# Design review: a helical minibinder for an archaeal UPF0033 protein

The starting design was a 93-residue minibinder that laid its first two helices against the target, a UPF0033 domain-containing protein from Archaea.

Starting binder: SLSPSELRKVRRTRRMGRMAVRSAREIVEEAKDAIRKGKVDEELIDDVRRMYREVRRQIRNLRKARVKDYRLLRDLRDGKRDLREVLEELLAQ

Target: MNYDATLDTQGLVCPVPALKTKKQLGKMKPGQILKVVTDYKPASESVPRDLAKTKHKLLGVEEDEDEEIWEIYFECVK

Co-folded model of the target and the binder:
């Protein structure tokens, strides 16, 4: 999936990945796409859940099973 | 001695503990910055509470798994103290 910025949250546990995601999206322009990277499986569900209270749009979650990482894509909506 | 499955649990427990220490340090700095800027809100307070509970859980997990990593335990306890302190400061705003 195409994206405009990457936020690496590897090595972090909930709720910090979601906190950082909201902060980063807040600095972006409407329509820009953020890729969030995590190596913490619960964050692949909790980040979308925490972001669901915002106007930002979840575009998808991709899993790289070989690397045990998850890539979560959001569109900035203000 | 530990079985392969017990060894995997010990390694995972140590890894989760280290991740919790790093996360606690990051959110403590976020809370301090918010206090300095006068930008404290309920969402941040809730996030700090959630992180405090997570650190407590990791201390409990280390104890249950009998992980003898005293530096990690110290770092978790320091993180717990720091989270409690910034939480009290946030609530005083």
């Amino acid at each position: 999936m195409n994206y405009d910025a990457t936020l690496d949250t590897q090595g972090l546990v909930c709720p910090v990945p979601a906190l950082k995601t909201k902060k980063q999206l807040g600095k972006m322009k409407p329509g820009q796409i953020l890729k969030v990277v995590t190596d913490y499986k619960p964050a692949s569900e909790s980040v979308p859940r925490d972001l669901a209270k915002t106007k930002h749009k979840l575009l998808g979650v991709e899993e790289d099973e070989d690397e045990e990482i998850w890539e979560i894509y959001f569109e900035c909506v203000k | 001695s530990l079985s392969p499955s017990e060894l995997r649990k010990v390694r995972r427990t140590r890894r989760m503990g280290r991740m919790a220490v790093r996360s606690a340090r990051e959110i403590v700095e976020e809370a301090k910055d918010a206090i300095r800027k006068g930008k404290v809100d309920e969402e941040l307070i809730d996030d700090v509470r959630r992180m405090y509970r997570e650190v407590r859980r990791q201390i409990r997990n280390l104890r249950k798994a009998r992980v003898k990593d005293y530096r990690l335990l110290r770092d978790l306890r320091d993180g717990k103290r720091d989270l409690r302190e910034v939480l009290e400061e946030l609530l005083a705003q």

The binder's first helix ran along the target's Gln10 to Val13 loop, reaching Tyr40 at one end and the helix bearing Val16, Leu19, Lys20 and Lys23 at the other. Its second helix covered the target's Pro15 and formed salt bridges with Lys22 and Asp50.

All structures and binding outcomes here came from computation, not experiment. Each candidate made one change to the incumbent, the best design up to that point, and was compared with it.

## 1. Glycine in place of Asp47

The binder's Asp47, on the second helix, rested against the target's Pro15 and Leu19. With glycine there, the candidate was predicted to be a weaker binder and was set aside. Glycine only grazed those residues, and the binder's Glu30 lost hold of the target's Leu19 and Lys23. Removing the side chain probably cost packing and may have loosened the helix.

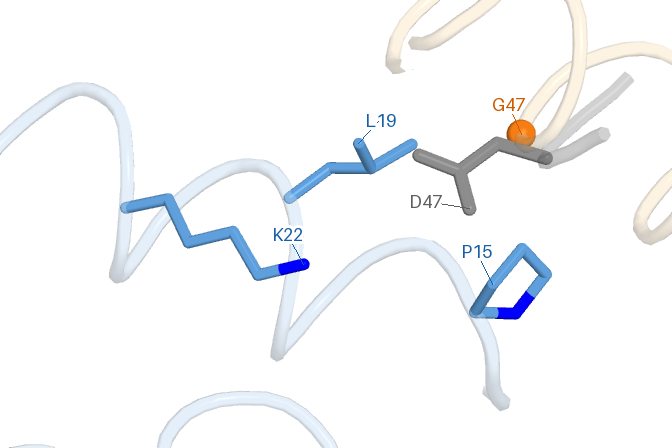
Glycine in place of Asp47 beside Pro15, Leu19 and Lys22, with the old side chain gray, the new residue orange and target residues blue. Dashes in these pictures mark polar contacts in a single prediction; the discussion ignores those that don't recur across predictions.

## 2. Glutamine in place of Arg84

Arg84, on the binder's third helix, had no lasting contact with the target. The glutamine variant was about level with the incumbent in predicted binding and was not kept. Glutamine also stayed clear of the target, suggesting that this distant charge mattered little.

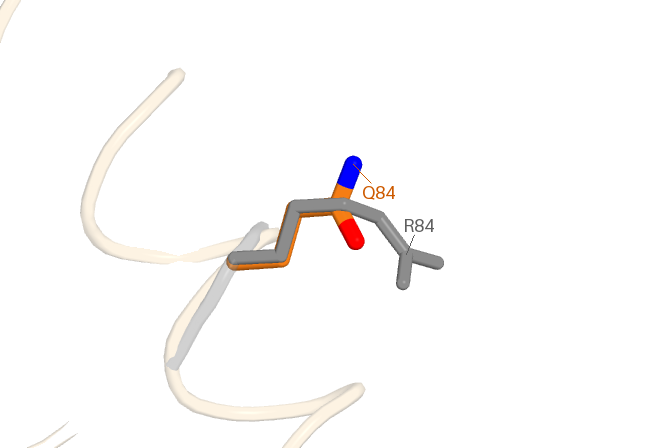
Glutamine in place of Arg84, with no target residue near enough to draw.

## 3. Glutamine in place of Lys9

Lys9 sat early in the binder's first helix, off the interface. Glutamine had no appreciable effect on modelled binding, and the incumbent stayed. The new residue made no steady contact either. Elsewhere, the binder's Arg15 paired with the target's Asp39 and its Met19 reached the target's Leu12, without evident benefit.

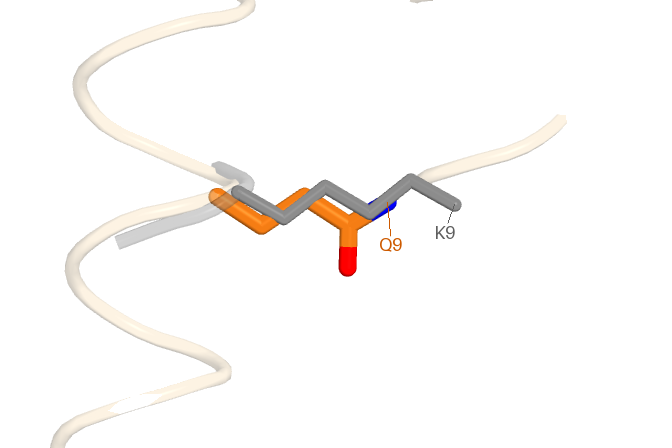
Glutamine in place of Lys9, with no target residue in range.

## 4. Tyrosine in place of Asp47

This change put an aromatic ring where the binder's aspartate met the target's Pro15 and Leu19. Predicted affinity came out flat, so aspartate remained. Tyrosine kept those contacts and both leaned on and hydrogen-bonded to the target's Lys22, while the binder's Ile27 reached the target's Val16. The site apparently had room for a ring but no need of one.

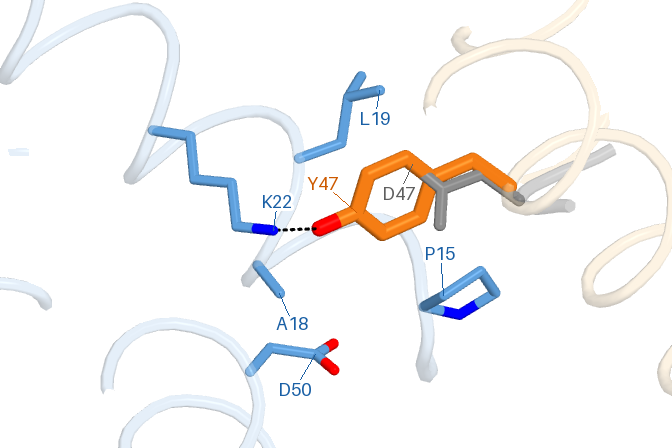
Tyrosine in place of Asp47, with the target's Pro15, Ala18, Leu19, Lys22 and Asp50.

## 5. Isoleucine in place of Glu26

Glu26, on the binder's first helix, lay against the target's Leu12 and formed a salt bridge with its Lys20. Introducing isoleucine raised the predicted affinity, and this candidate became the incumbent.

Isoleucine gave up the salt bridge but touched both Leu12 and Val16 of the target. The binder's Met19 also reached Leu12, and its Ile27 moved from the target's Leu19 to Val16. Covering this nonpolar patch was probably worth more than an ion pair competing with water.

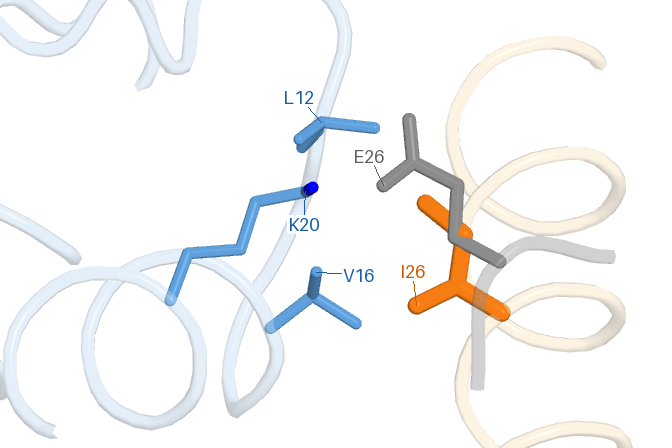
Isoleucine in place of Glu26, with the target's Leu12, Val16 and Lys20.

## 6. Tyrosine in place of Ser23

The binder's Ser23, on the first helix, hydrogen-bonded to the backbone of the target's Val13 and sat against Val16. Tyrosine was predicted to be highly unfavorable and was rejected. The candidate could not be placed on the target with confidence. A ring was probably too large for a spot so close to the target's backbone.

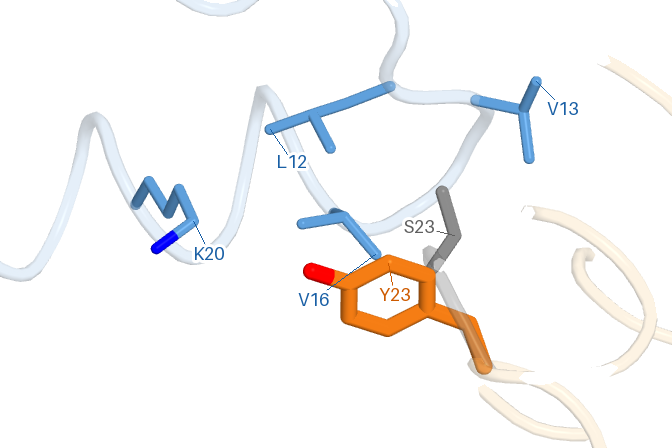
Tyrosine in place of Ser23, with the target's Leu12, Val13, Val16 and Lys20.

## 7. Histidine in place of Met16

Met16, on the binder's first helix, leaned on the target's Tyr40. The candidate carrying histidine was predicted to bind more strongly and took over as incumbent, retaining Ile26.

Histidine kept the Tyr40 contact, and the binder's Glu54 and Gln58 now hydrogen-bonded to that tyrosine, although its Ile26 slipped off the target's Leu12. The compact, polar ring may have helped seat Tyr40 where the second helix could reach it.

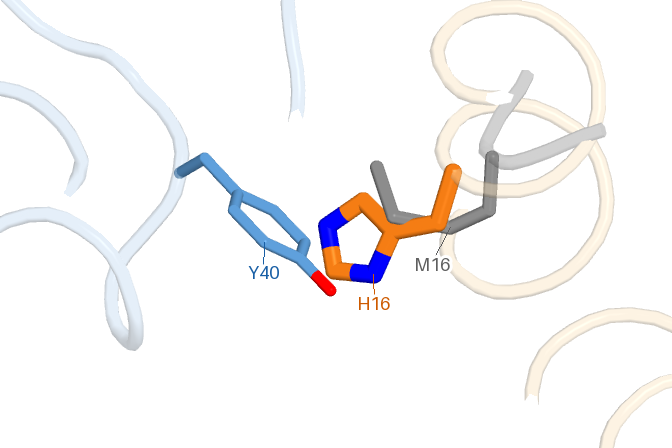
Histidine in place of Met16, with the target's Tyr40.

## 8. Lysine in place of Arg22

The binder's Arg22, on the first helix, lay on the target's Leu12, its starting hydrogen bond to the Gln10 backbone now gone. The lysine variant was little different in computed binding and was not adopted. Lysine covered Leu12 too, presumably with the same kind of hydrocarbon stem.

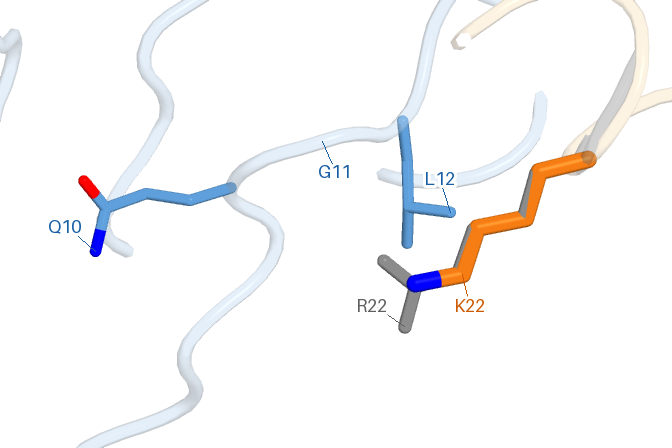
Lysine in place of Arg22, with the target's Gln10, Gly11 and Leu12.

## 9. Arginine in place of Glu30

Glu30, on the binder's first helix, formed a salt bridge with the target's Lys23. Arginine weakened predicted binding, so glutamate stayed. The new side chain touched the target's Leu19 but brought positive charge close to Lys23. Trading attraction for repulsion likely outweighed both that contact and new packing between the binder's Glu54 and the target's Tyr40.

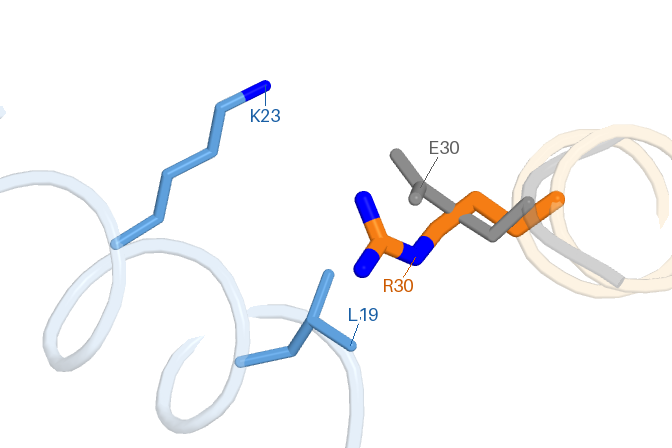
Arginine in place of Glu30, with the target's Leu19 and Lys23.

## 10. Isoleucine in place of Met19

The binder's Met19, on the first helix, nestled among the target's Gly11, Leu12, Val13 and Tyr40. With isoleucine, predicted affinity fell sharply and the candidate was dropped. No reliable bound arrangement emerged. Both residues are nonpolar, so shape was the likely cause: methionine is long and flexible, whereas isoleucine is shorter and branches next to the backbone.

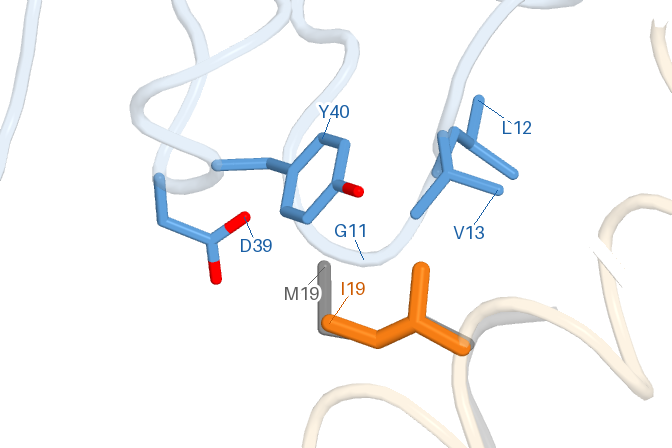
Isoleucine in place of Met19, with the target's Gly11, Leu12, Val13, Asp39 and Tyr40.

## 11. Histidine in place of Tyr52

Tyr52 belonged to the binder's second helix but did not engage the target. Introducing histidine left expected affinity about where it was, and the incumbent stood. Histidine made no steady contact either, so the interface probably felt little of the change.

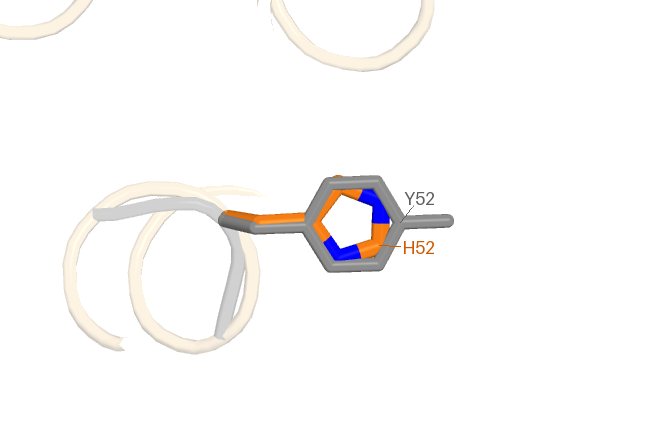
Histidine in place of Tyr52, with no target residue close enough to show.

## 12. Leucine in place of Asp47

In this incumbent, the binder's Asp47 rested only on the target's Pro15. Leucine was predicted to be roughly neutral and was not carried forward. It touched Pro15 and the target's Leu19. Since aspartate, tyrosine and leucine all served while glycine did worse, having a side chain here seemed to matter more than its chemistry.

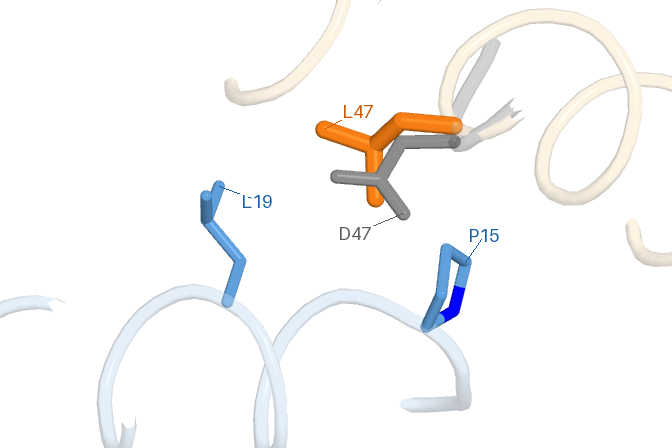
Leucine in place of Asp47, with the target's Pro15 and Leu19.

## 13. Methionine in place of Ile27

Ile27, on the binder's first helix, sat against the target's Val16. With methionine, the candidate was modelled as a comparably effective binder, and isoleucine stayed. Methionine reached the target's Pro15 and Leu19 instead, while the binder's Met19 lost the target's Leu12. One set of nonpolar contacts seemed to substitute for another.

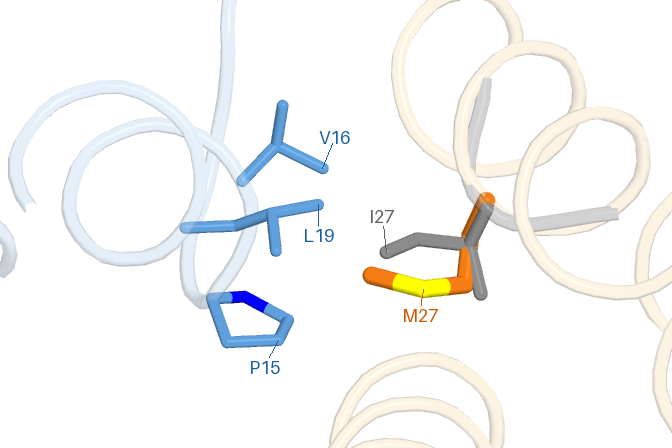
Methionine in place of Ile27, with the target's Pro15, Val16 and Leu19.

## 14. Histidine in place of Met51

Met51, on the binder's second helix, pressed on the target's Pro15. The histidine variant was predicted to be a far weaker binder and was discarded.

Histidine still touched Pro15 and added a hydrogen bond to the backbone of the target's Cys14. However, the binder's Met19 and Ile27 lost the target's Leu12 and Val16, respectively. A rigid, polar ring may have been costly to bury here and may have disturbed the neighboring helix's fit.

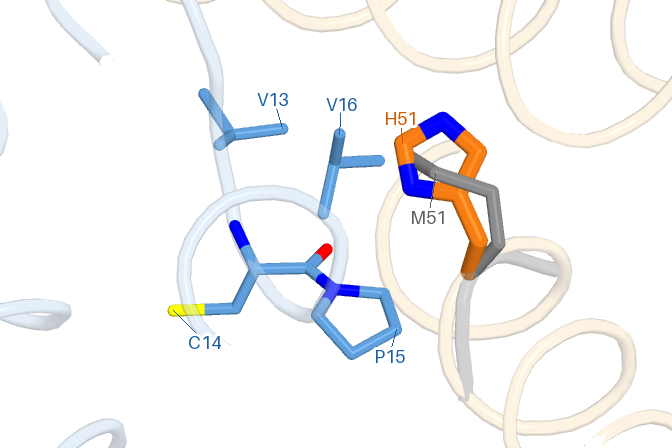
Histidine in place of Met51, with the target's Val13, Cys14, Pro15 and Val16.

## 15. Lysine in place of Arg12

Arg12, on the binder's first helix, had no persistent partner on the target. Lysine made little difference to predicted binding and was not retained. It did form a salt bridge with the target's Glu68, but such a peripheral pair was probably too exposed to add much.

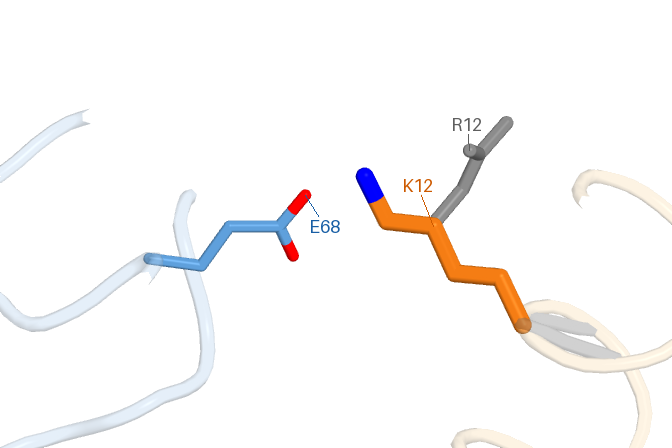
Lysine in place of Arg12, with the target's Glu68.

## 16. Glutamine in place of Arg22

This change removed the charge from the binder's Arg22, which lay on the target's Leu12. Computed affinity held roughly steady, and arginine remained. Glutamine only brushed Leu12. Together with the lysine result, this suggested that neither the charge nor the packing here contributed much.

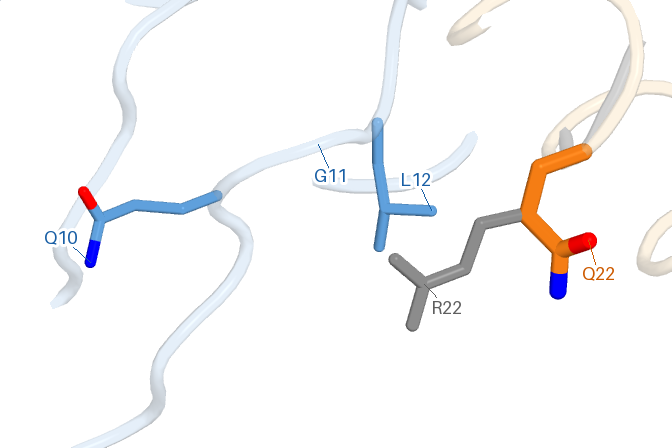
Glutamine in place of Arg22, with the target's Gln10, Gly11 and Leu12.

## 17. Tryptophan in place of Ser23

The binder's Ser23 still touched the target's Val16 and hydrogen-bonded to the backbone of Val13. Introducing tryptophan greatly lowered the predicted affinity, and serine was kept.

Tryptophan touched Val16 but lacked the hydrogen bond, and the binder shifted. Its Met19 came away from the target's Gly11, Val13 and Tyr40. New contacts from the binder's Arg12, Arg15 and His16 to the target's Glu68, Asp39 and Gly11, respectively, did not compensate. As with tyrosine, bulk probably kept the helix from seating.

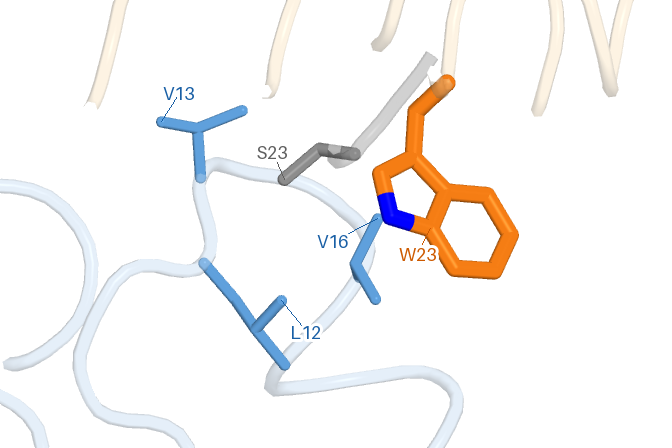
Tryptophan in place of Ser23, with the target's Leu12, Val13 and Val16.

## 18. Lysine in place of Arg50

Arg50, on the binder's second helix, lay against the target's Pro15 and formed a salt bridge with the target's Asp50. Lysine was predicted to be neither helpful nor harmful, so the incumbent stood. It preserved both interactions, though its charge came near the target's Lys53. Either long, basic side chain appeared adequate.

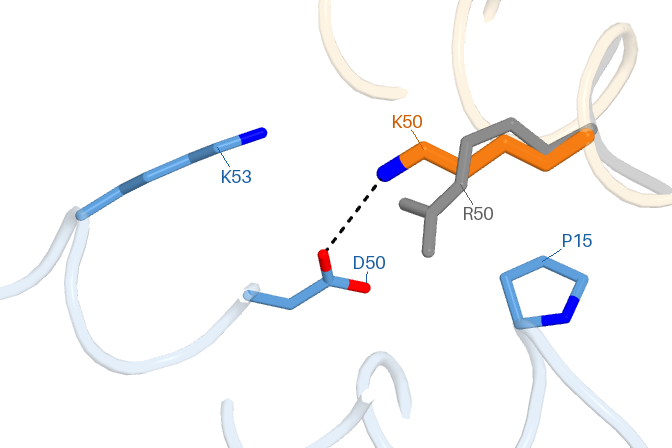
Lysine in place of Arg50, with the target's Pro15, Asp50 and Lys53.

## 19. Alanine in place of Met51

This change trimmed the binder side chain that pressed on the target's Pro15 to a methyl group. The candidate was expected to bind about as well as the incumbent and was not adopted. Alanine merely skimmed the target's Cys14 and Pro15, while the binder's Glu54 gained packing on the target's Tyr40. Methionine's bulk thus seemed dispensable, and histidine's penalty more likely came from a poor fit than from losing methionine.

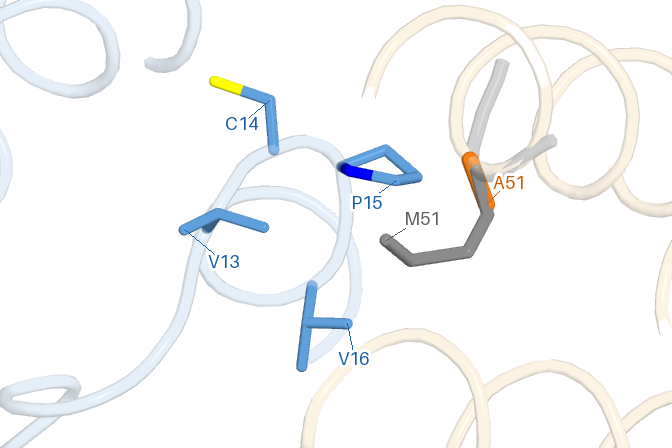
Alanine in place of Met51, with the target's Val13, Cys14, Pro15 and Val16.

## The best design

Candidate 7 was the best overall, combining isoleucine in place of Glu26 with histidine in place of Met16. It was predicted to bind far better than the starting design, and its interface was modelled with confidence.

Final binder: SLSPSELRKVRRTRRHGRMAVRSARIIVEEAKDAIRKGKVDEELIDDVRRMYREVRRQIRNLRKARVKDYRLLRDLRDGKRDLREVLEELLAQ

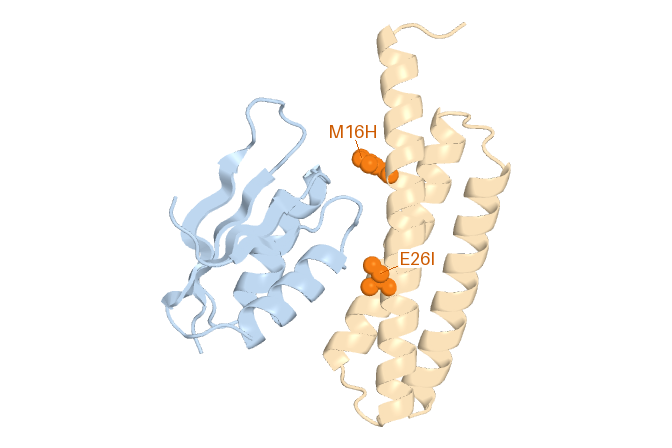
The whole final complex, with the target pale blue, the binder pale orange and the side chains that differ from the start as orange spheres.

## What this target wants

The predictions favored a close fit between the binder's first helix and the target's stretch from Gly11 to Val16. Binder positions 19 and 23 were especially sensitive, favoring flexible methionine against the loop and Tyr40, and small serine at the Val13 backbone. Nonpolar side chains at 26 and 27 suited the patch around the target's Val16. Histidine was preferred to methionine at 16, with the binder's Glu54 and Gln58 hydrogen-bonding to the target's Tyr40.

Around that core, the models favored glutamate over arginine at binder position 30, opposite the target's Lys23. Near the target's Pro15, they accepted varied side chains at binder position 47, either basic residue at 50, and methionine or alanine at 51. The binder's Glu43 kept its salt bridge to the target's Lys22 but was never varied, and changes at binder positions 9, 12, 22, 52 and 84 mattered little.

The predictions argued against large aromatic rings at binder position 23, branched isoleucine at 19, histidine at 51, glycine at 47 and positive charge at 30. An extra hydrogen bond or salt bridge was not in itself a sign of better predicted binding, least of all when the first helix lost its packing on the target.